Interviewer: The target is a DUF3617 family protein from Duganella: MFYRAIPAALSALLFCSAHAYAAEVVPPQRASGLWKVTPEHSPFSWEICVQADKDRIIEDDVWAGFERECVLESQQKEGAAYRYTAVCDKTTRLSLSMSGDFASAYKIEFSTTYPGLGGKMETQQDTLTGRFAGACPAAIPPGAKQMTRGPLIKSPYGQR

The starting minibinder is: MSEKEERREEIRREMEELLDEMLELVKEARKRAPSDRPFAYFSALRFYLLAKHVVRAEEEDRISPEEARETMKQLKEMMEEILERR

Where do they meet?

Designer: The binder's second helix lies across target Phe44, Tyr114, Gln124 and Met147, and the following loop meets target Pro151 through Pro156. All structures and binding outcomes here are predictions, with no experimental affinity data behind them.

Interviewer: Take binder swaps Phe42Met and Leu75Met. The old residues touch target Gln124 and Phe44, respectively.

Designer: Predicted binding is improved, making this the running best. Both methionines keep those partners. Flexible side chains may fit better, though the contacts don't show why.

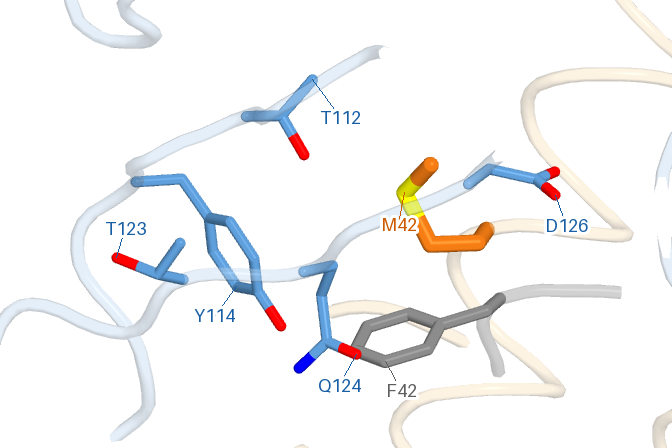
Phe42Met near target Gln124 and Asp126, with the old side chain gray, the new orange and target residues blue. The close-ups each come from a single predicted structure, whose polar contacts are dashed; a bond that most other predictions lack is treated as absent in the text.

Interviewer: And Phe47Met with His53Glu? Phe47 rests on target Pro43 and Phe44; His53 touches target Ala64 and hydrogen-bonds to Lys145.

Designer: The pair is predicted to boost binding and is carried forward. Met47 keeps its partners, while Glu53 forms a salt bridge with target Lys145. That charge pairing plausibly helps, though neither swap is isolated.

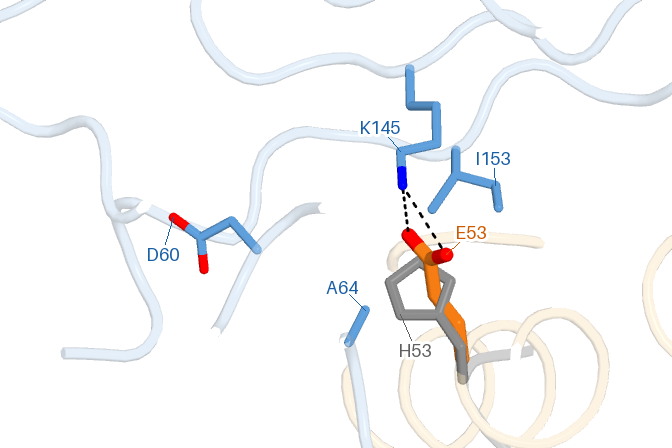
His53Glu with target Ala64 and Lys145.

Interviewer: What about Val54Phe and Arg62Ile? Val54 grazes target Ile153. Arg62 lies against target Ile153, Lys154 and Pro156, hydrogen-bonding to Lys154's backbone.

Designer: Predicted binding is much weaker. The binder shifts, and although Phe54 reaches target Pro151, Ile62 loses the hydrogen bonds, possibly freeing the loop.

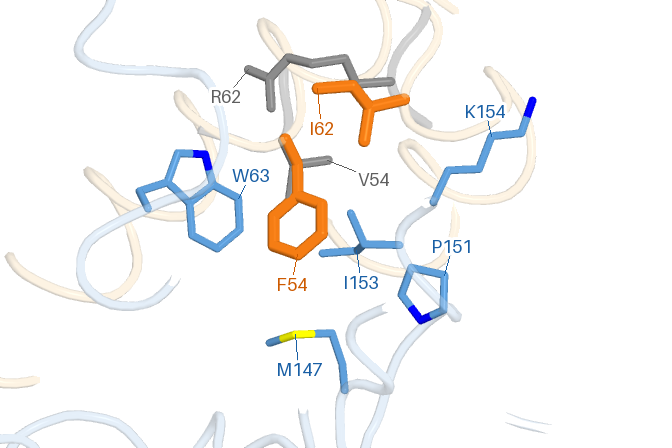
Arg62Ile and Val54Phe near target Ile153 and Lys154, old binder overlaid on the new pose.

Interviewer: Consider Arg30Glu, Ala33Phe, Glu53Trp and Ile82Val. On the target, Arg30 contacts Thr92 and Tyr114, Ala33 meets Gln124, Glu53 pairs with Lys145, and Ile82 brushes Pro43.

Designer: The calculation strongly disfavors this mutant. Trp53 touches more surface but forfeits the salt bridge, and Phe33 and Val82 find no stable partner. Bulk may be a poor substitute for charge pairing.

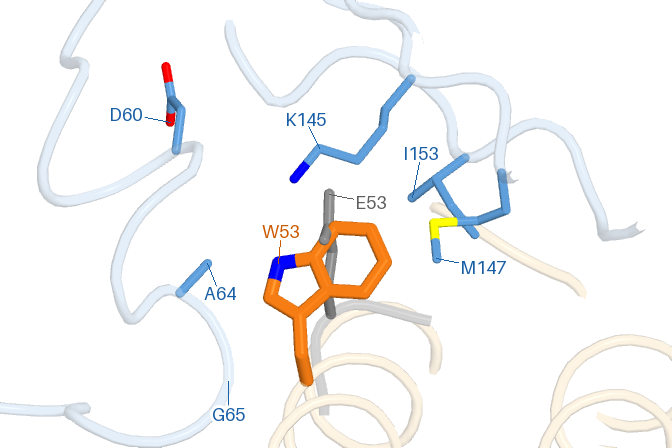
Glu53Trp among target Ala64, Lys145, Met147 and Ile153.

Interviewer: How about Phe39Gly, Tyr41Lys, Ser43Asn and Glu60Asp? Phe39 and Ser43 contact target His41, Tyr41 leans on target Tyr114 and Gln124, and Glu60 meets target Gln159.

Designer: Predicted binding is reduced. Lys41 gains a salt bridge to target Glu122 but leaves Tyr114, and Gly39 loses its contact. The lost ring packing may outweigh the new bridge.

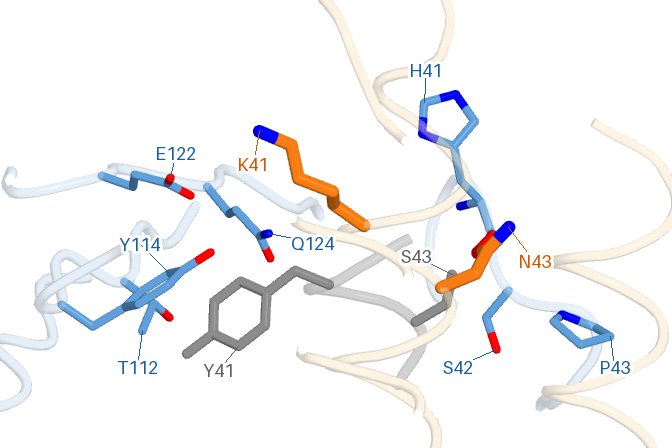
Tyr41Lys and Ser43Asn near target His41, Tyr114 and Glu122.

Interviewer: Suppose we combine Leu50Met, Glu53Ala, Arg62Lys and Glu67Ala. Leu50 sits against target Phe44, Trp46 and Met147; Glu53 and Arg62 hold target Lys145 and Lys154; Glu67 skims target Pro151.

Designer: This is expected to be a far weaker binder. The pose moves, the salt bridge disappears, and Met50 retains only target Phe44. Lys62 still bonds to target Lys154's backbone, which apparently cannot compensate.

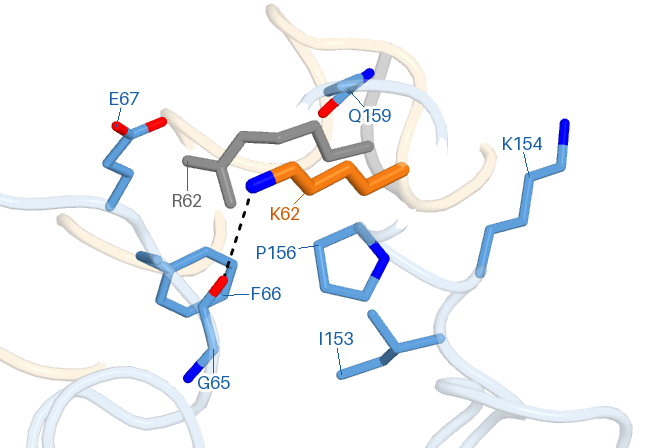
Arg62Lys near target Gly65 and Lys154, old binder overlaid on the new pose.

Interviewer: And Ala33Leu with Phe39Gly, where the originals touch target Gln124 and His41?

Designer: Predicted binding is essentially unchanged, so the running best stands. Both replacements make only glancing contact, suggesting that the Phe39 ring is dispensable.

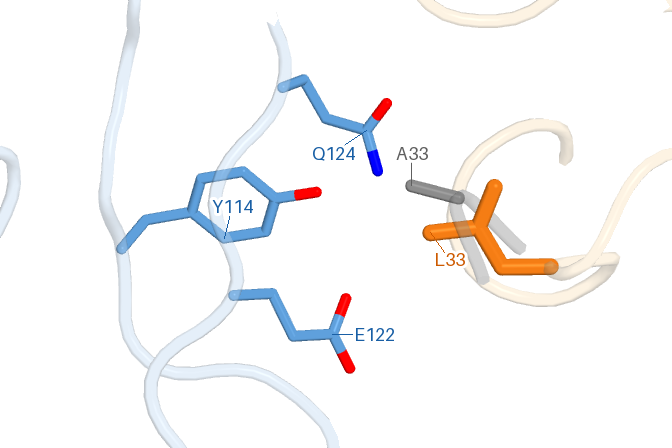
Ala33Leu beside target Tyr114 and Gln124.

Interviewer: What of Ala33Lys, Leu45Val, Glu67Gln and Thr71Asn? Ala33 meets target Gln124, Leu45 contacts target Phe110, and Thr71 touches target Pro151, as Glu67 does faintly.

Designer: They are predicted to diminish binding sharply. The binder's placement is too uncertain to read contacts from, so the cause stays open.

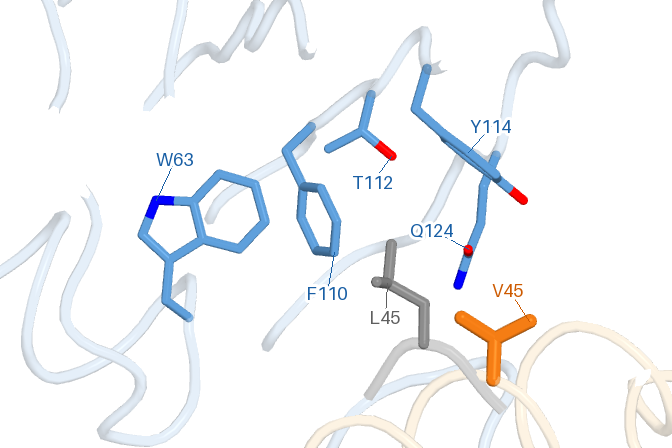
Leu45Val near target Trp63 and Phe110.

Interviewer: Take Tyr41Val, Arg56Trp, Arg62Met and Met78Trp. Tyr41 rests on target Tyr114 and Gln124, Arg56 faces the like-charged target Arg68, Arg62 holds target Lys154, and Met78 covers target Pro43 and Phe44.

Designer: Predicted binding is greatly reduced, and the binder repositions. Trp56 lies against target Arg68 and Trp78 reaches target Arg149, but Val41 loses steady contact and Met62 keeps only the main-chain hydrogen bond. Those losses may outweigh the relief from repulsion.

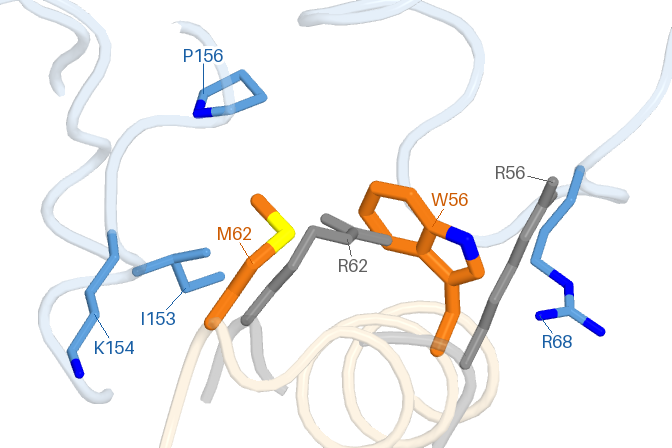
Arg62Met and Arg56Trp near target Arg68 and Lys154, old binder overlaid on the new pose.

Interviewer: Then Leu49Pro, Leu50Phe, Glu53Asp and Arg62Glu? Leu49 contacts target Trp63 and Phe66, Leu50 the target's Phe44 patch, and Glu53 and Arg62 their target lysines.

Designer: The mutant is heavily disfavored by the calculation. Asp53 preserves the salt bridge, but the pose changes, Phe50 leaves target Phe44, and Pro49 makes little contact. Proline may also distort the helix.

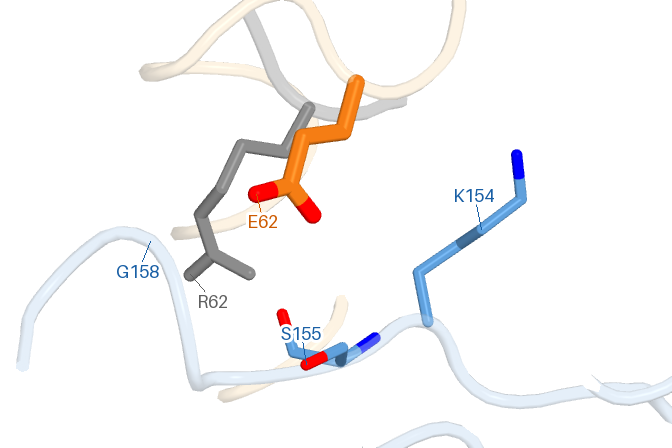
Arg62Glu near target Lys154 and Ser155, old binder overlaid on the new pose.

Interviewer: What happens with Arg30Val, Pro34His, Phe39Val and Arg62Phe? In order, the originals contact target Tyr114, Glu122, His41 and Lys154.

Designer: Expect a much weaker binder. His34 hydrogen-bonds to target Glu122, but the binder shifts and Phe62 has no lasting contact. The pose moves whenever Arg62 is replaced, suggesting an anchor, although it never changes alone.

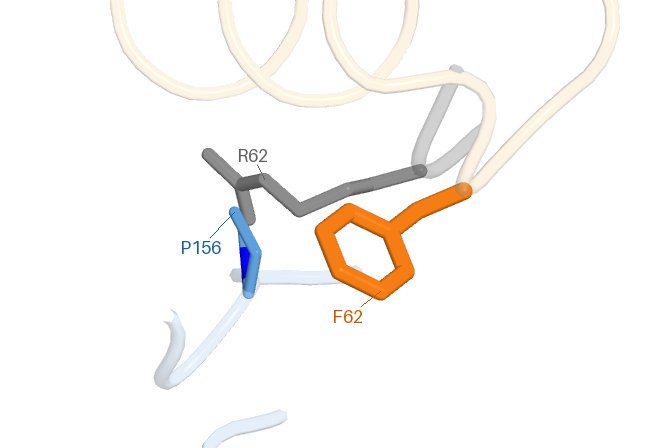
Arg62Phe near target Pro156, old binder overlaid on the new pose.

Interviewer: And Lys52Arg with Glu67Asp? Lys52 forms a salt bridge with target Glu69, and Glu67 brushes target Pro151.

Designer: Predicted binding stays about level, and neither swap is kept. Arg52 trades the bridge for a hydrogen bond to target Gly65's backbone, perhaps an even exchange.

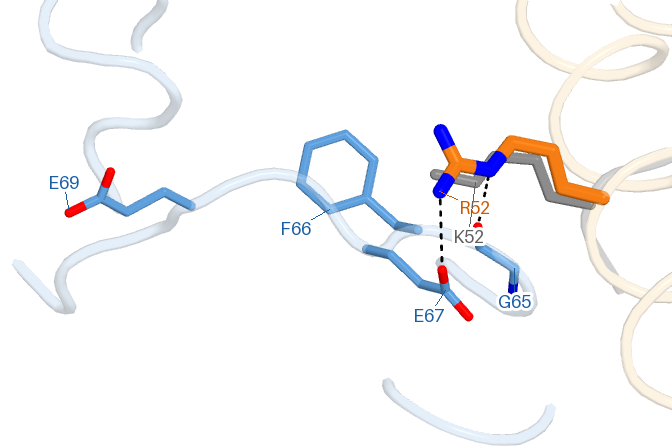
Lys52Arg with target Gly65 and Glu69.

Interviewer: How do Tyr41Asp and Ser43Ala fare? Tyr41 contacts target Tyr114 and Gln124; Ser43 hydrogen-bonds to target His41's backbone.

Designer: They are predicted to diminish binding. Asp41 only skims target Gln124, and Ala43 lacks the bonding hydroxyl. Either loss could matter, though every mutant lacking Tyr41 does worse.

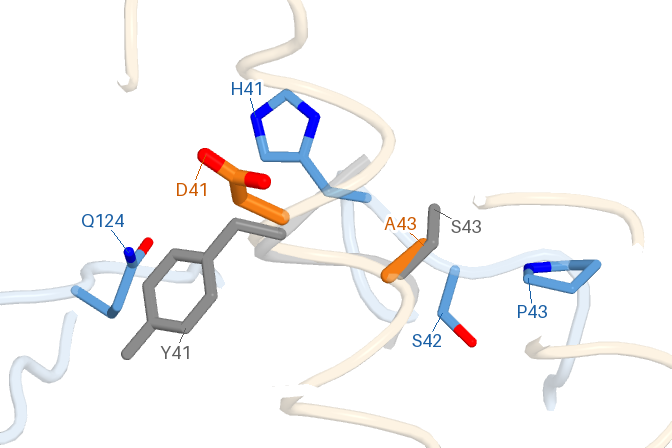
Tyr41Asp and Ser43Ala near target His41 and Gln124, old binder overlaid on the new pose.

Interviewer: Consider Phe39Met, Met42Phe, Asp61Glu and Glu67Lys. Phe39 touches target His41, and Met42 now spans target Phe110 and Gln124 through Asp126. Asp61 and Glu67 graze target Lys154 and Pro151.

Designer: Predicted binding is weaker. Lys67 settles against target Pro151, but Phe42 keeps only target Gln124. A rigid ring may follow this strand surface less well than methionine.

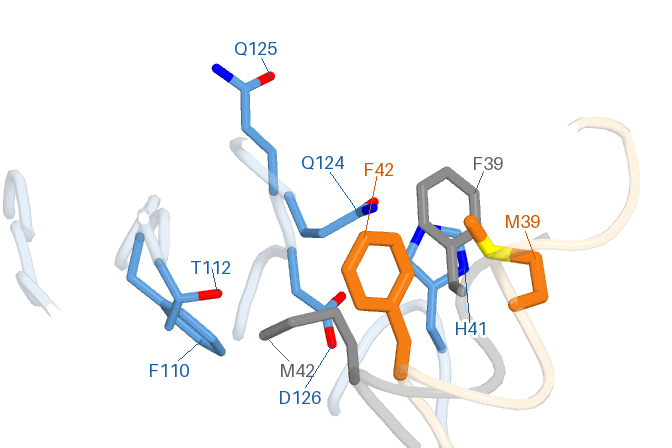
Met42Phe and Phe39Met near target His41, Phe110 and Gln124.

Interviewer: What about Phe39Gly, Val54Leu, Ile63Val and Met78Ile? On the target, Phe39 touches His41, Val54 grazes Ile153, Ile63 meets Pro151, and Met78 covers Pro43 and Phe44.

Designer: Predicted binding is stronger, giving a new running best. Leu54 rests against target Pro151 and Ile153, while Val63 and Ile78 keep their partners and Gly39 makes scant contact. Leucine's reach may help, but Phe54 made the same contacts in a disfavored mutant, so credit is uncertain.

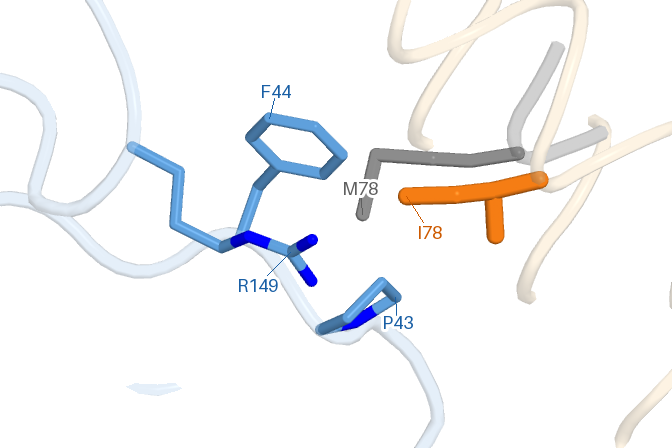
Met78Ile with target Pro43 and Phe44.

Interviewer: Which design is best overall?

Designer: That one, expected to bind far more strongly than the start. It carries Phe39Gly, Phe42Met, Phe47Met, His53Glu, Val54Leu, Ile63Val, Leu75Met and Met78Ile.

Its sequence is: MSEKEERREEIRREMEELLDEMLELVKEARKRAPSDRPGAYMSALRMYLLAKELVRAEEEDRVSPEEARETMKQMKEIMEEILERR

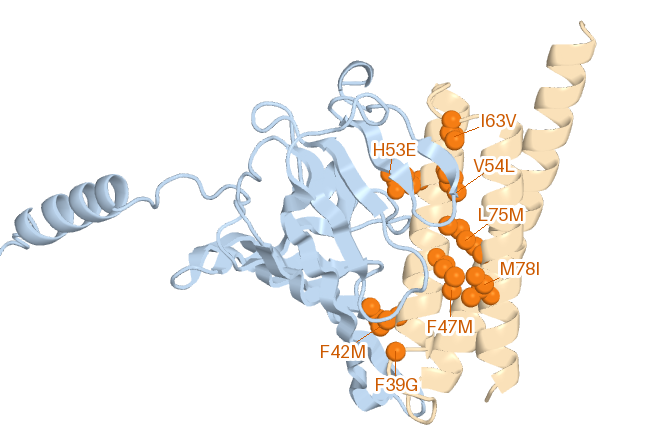
The final complex, target pale blue and binder pale orange, with changed side chains as orange spheres.

Interviewer: So what does this target want?

Designer: The predictions favor aliphatic side chains around target Phe44, from binder Met47, Leu50, Met75 and Ile78, and against target Pro151, from Leu54 and Val63. They favor an aromatic Tyr41 against target Tyr114, flexible Met42 along target Gln124, acidic Glu53 opposite target Lys145, and Ser43 and Arg62 hydrogen-bonding to the target backbone.

They disfavor mutants that replace binder Tyr41, Leu50 or Arg62, remove the charge at 53, or put proline in the second helix. Since swaps always come in groups, each single preference remains an inference.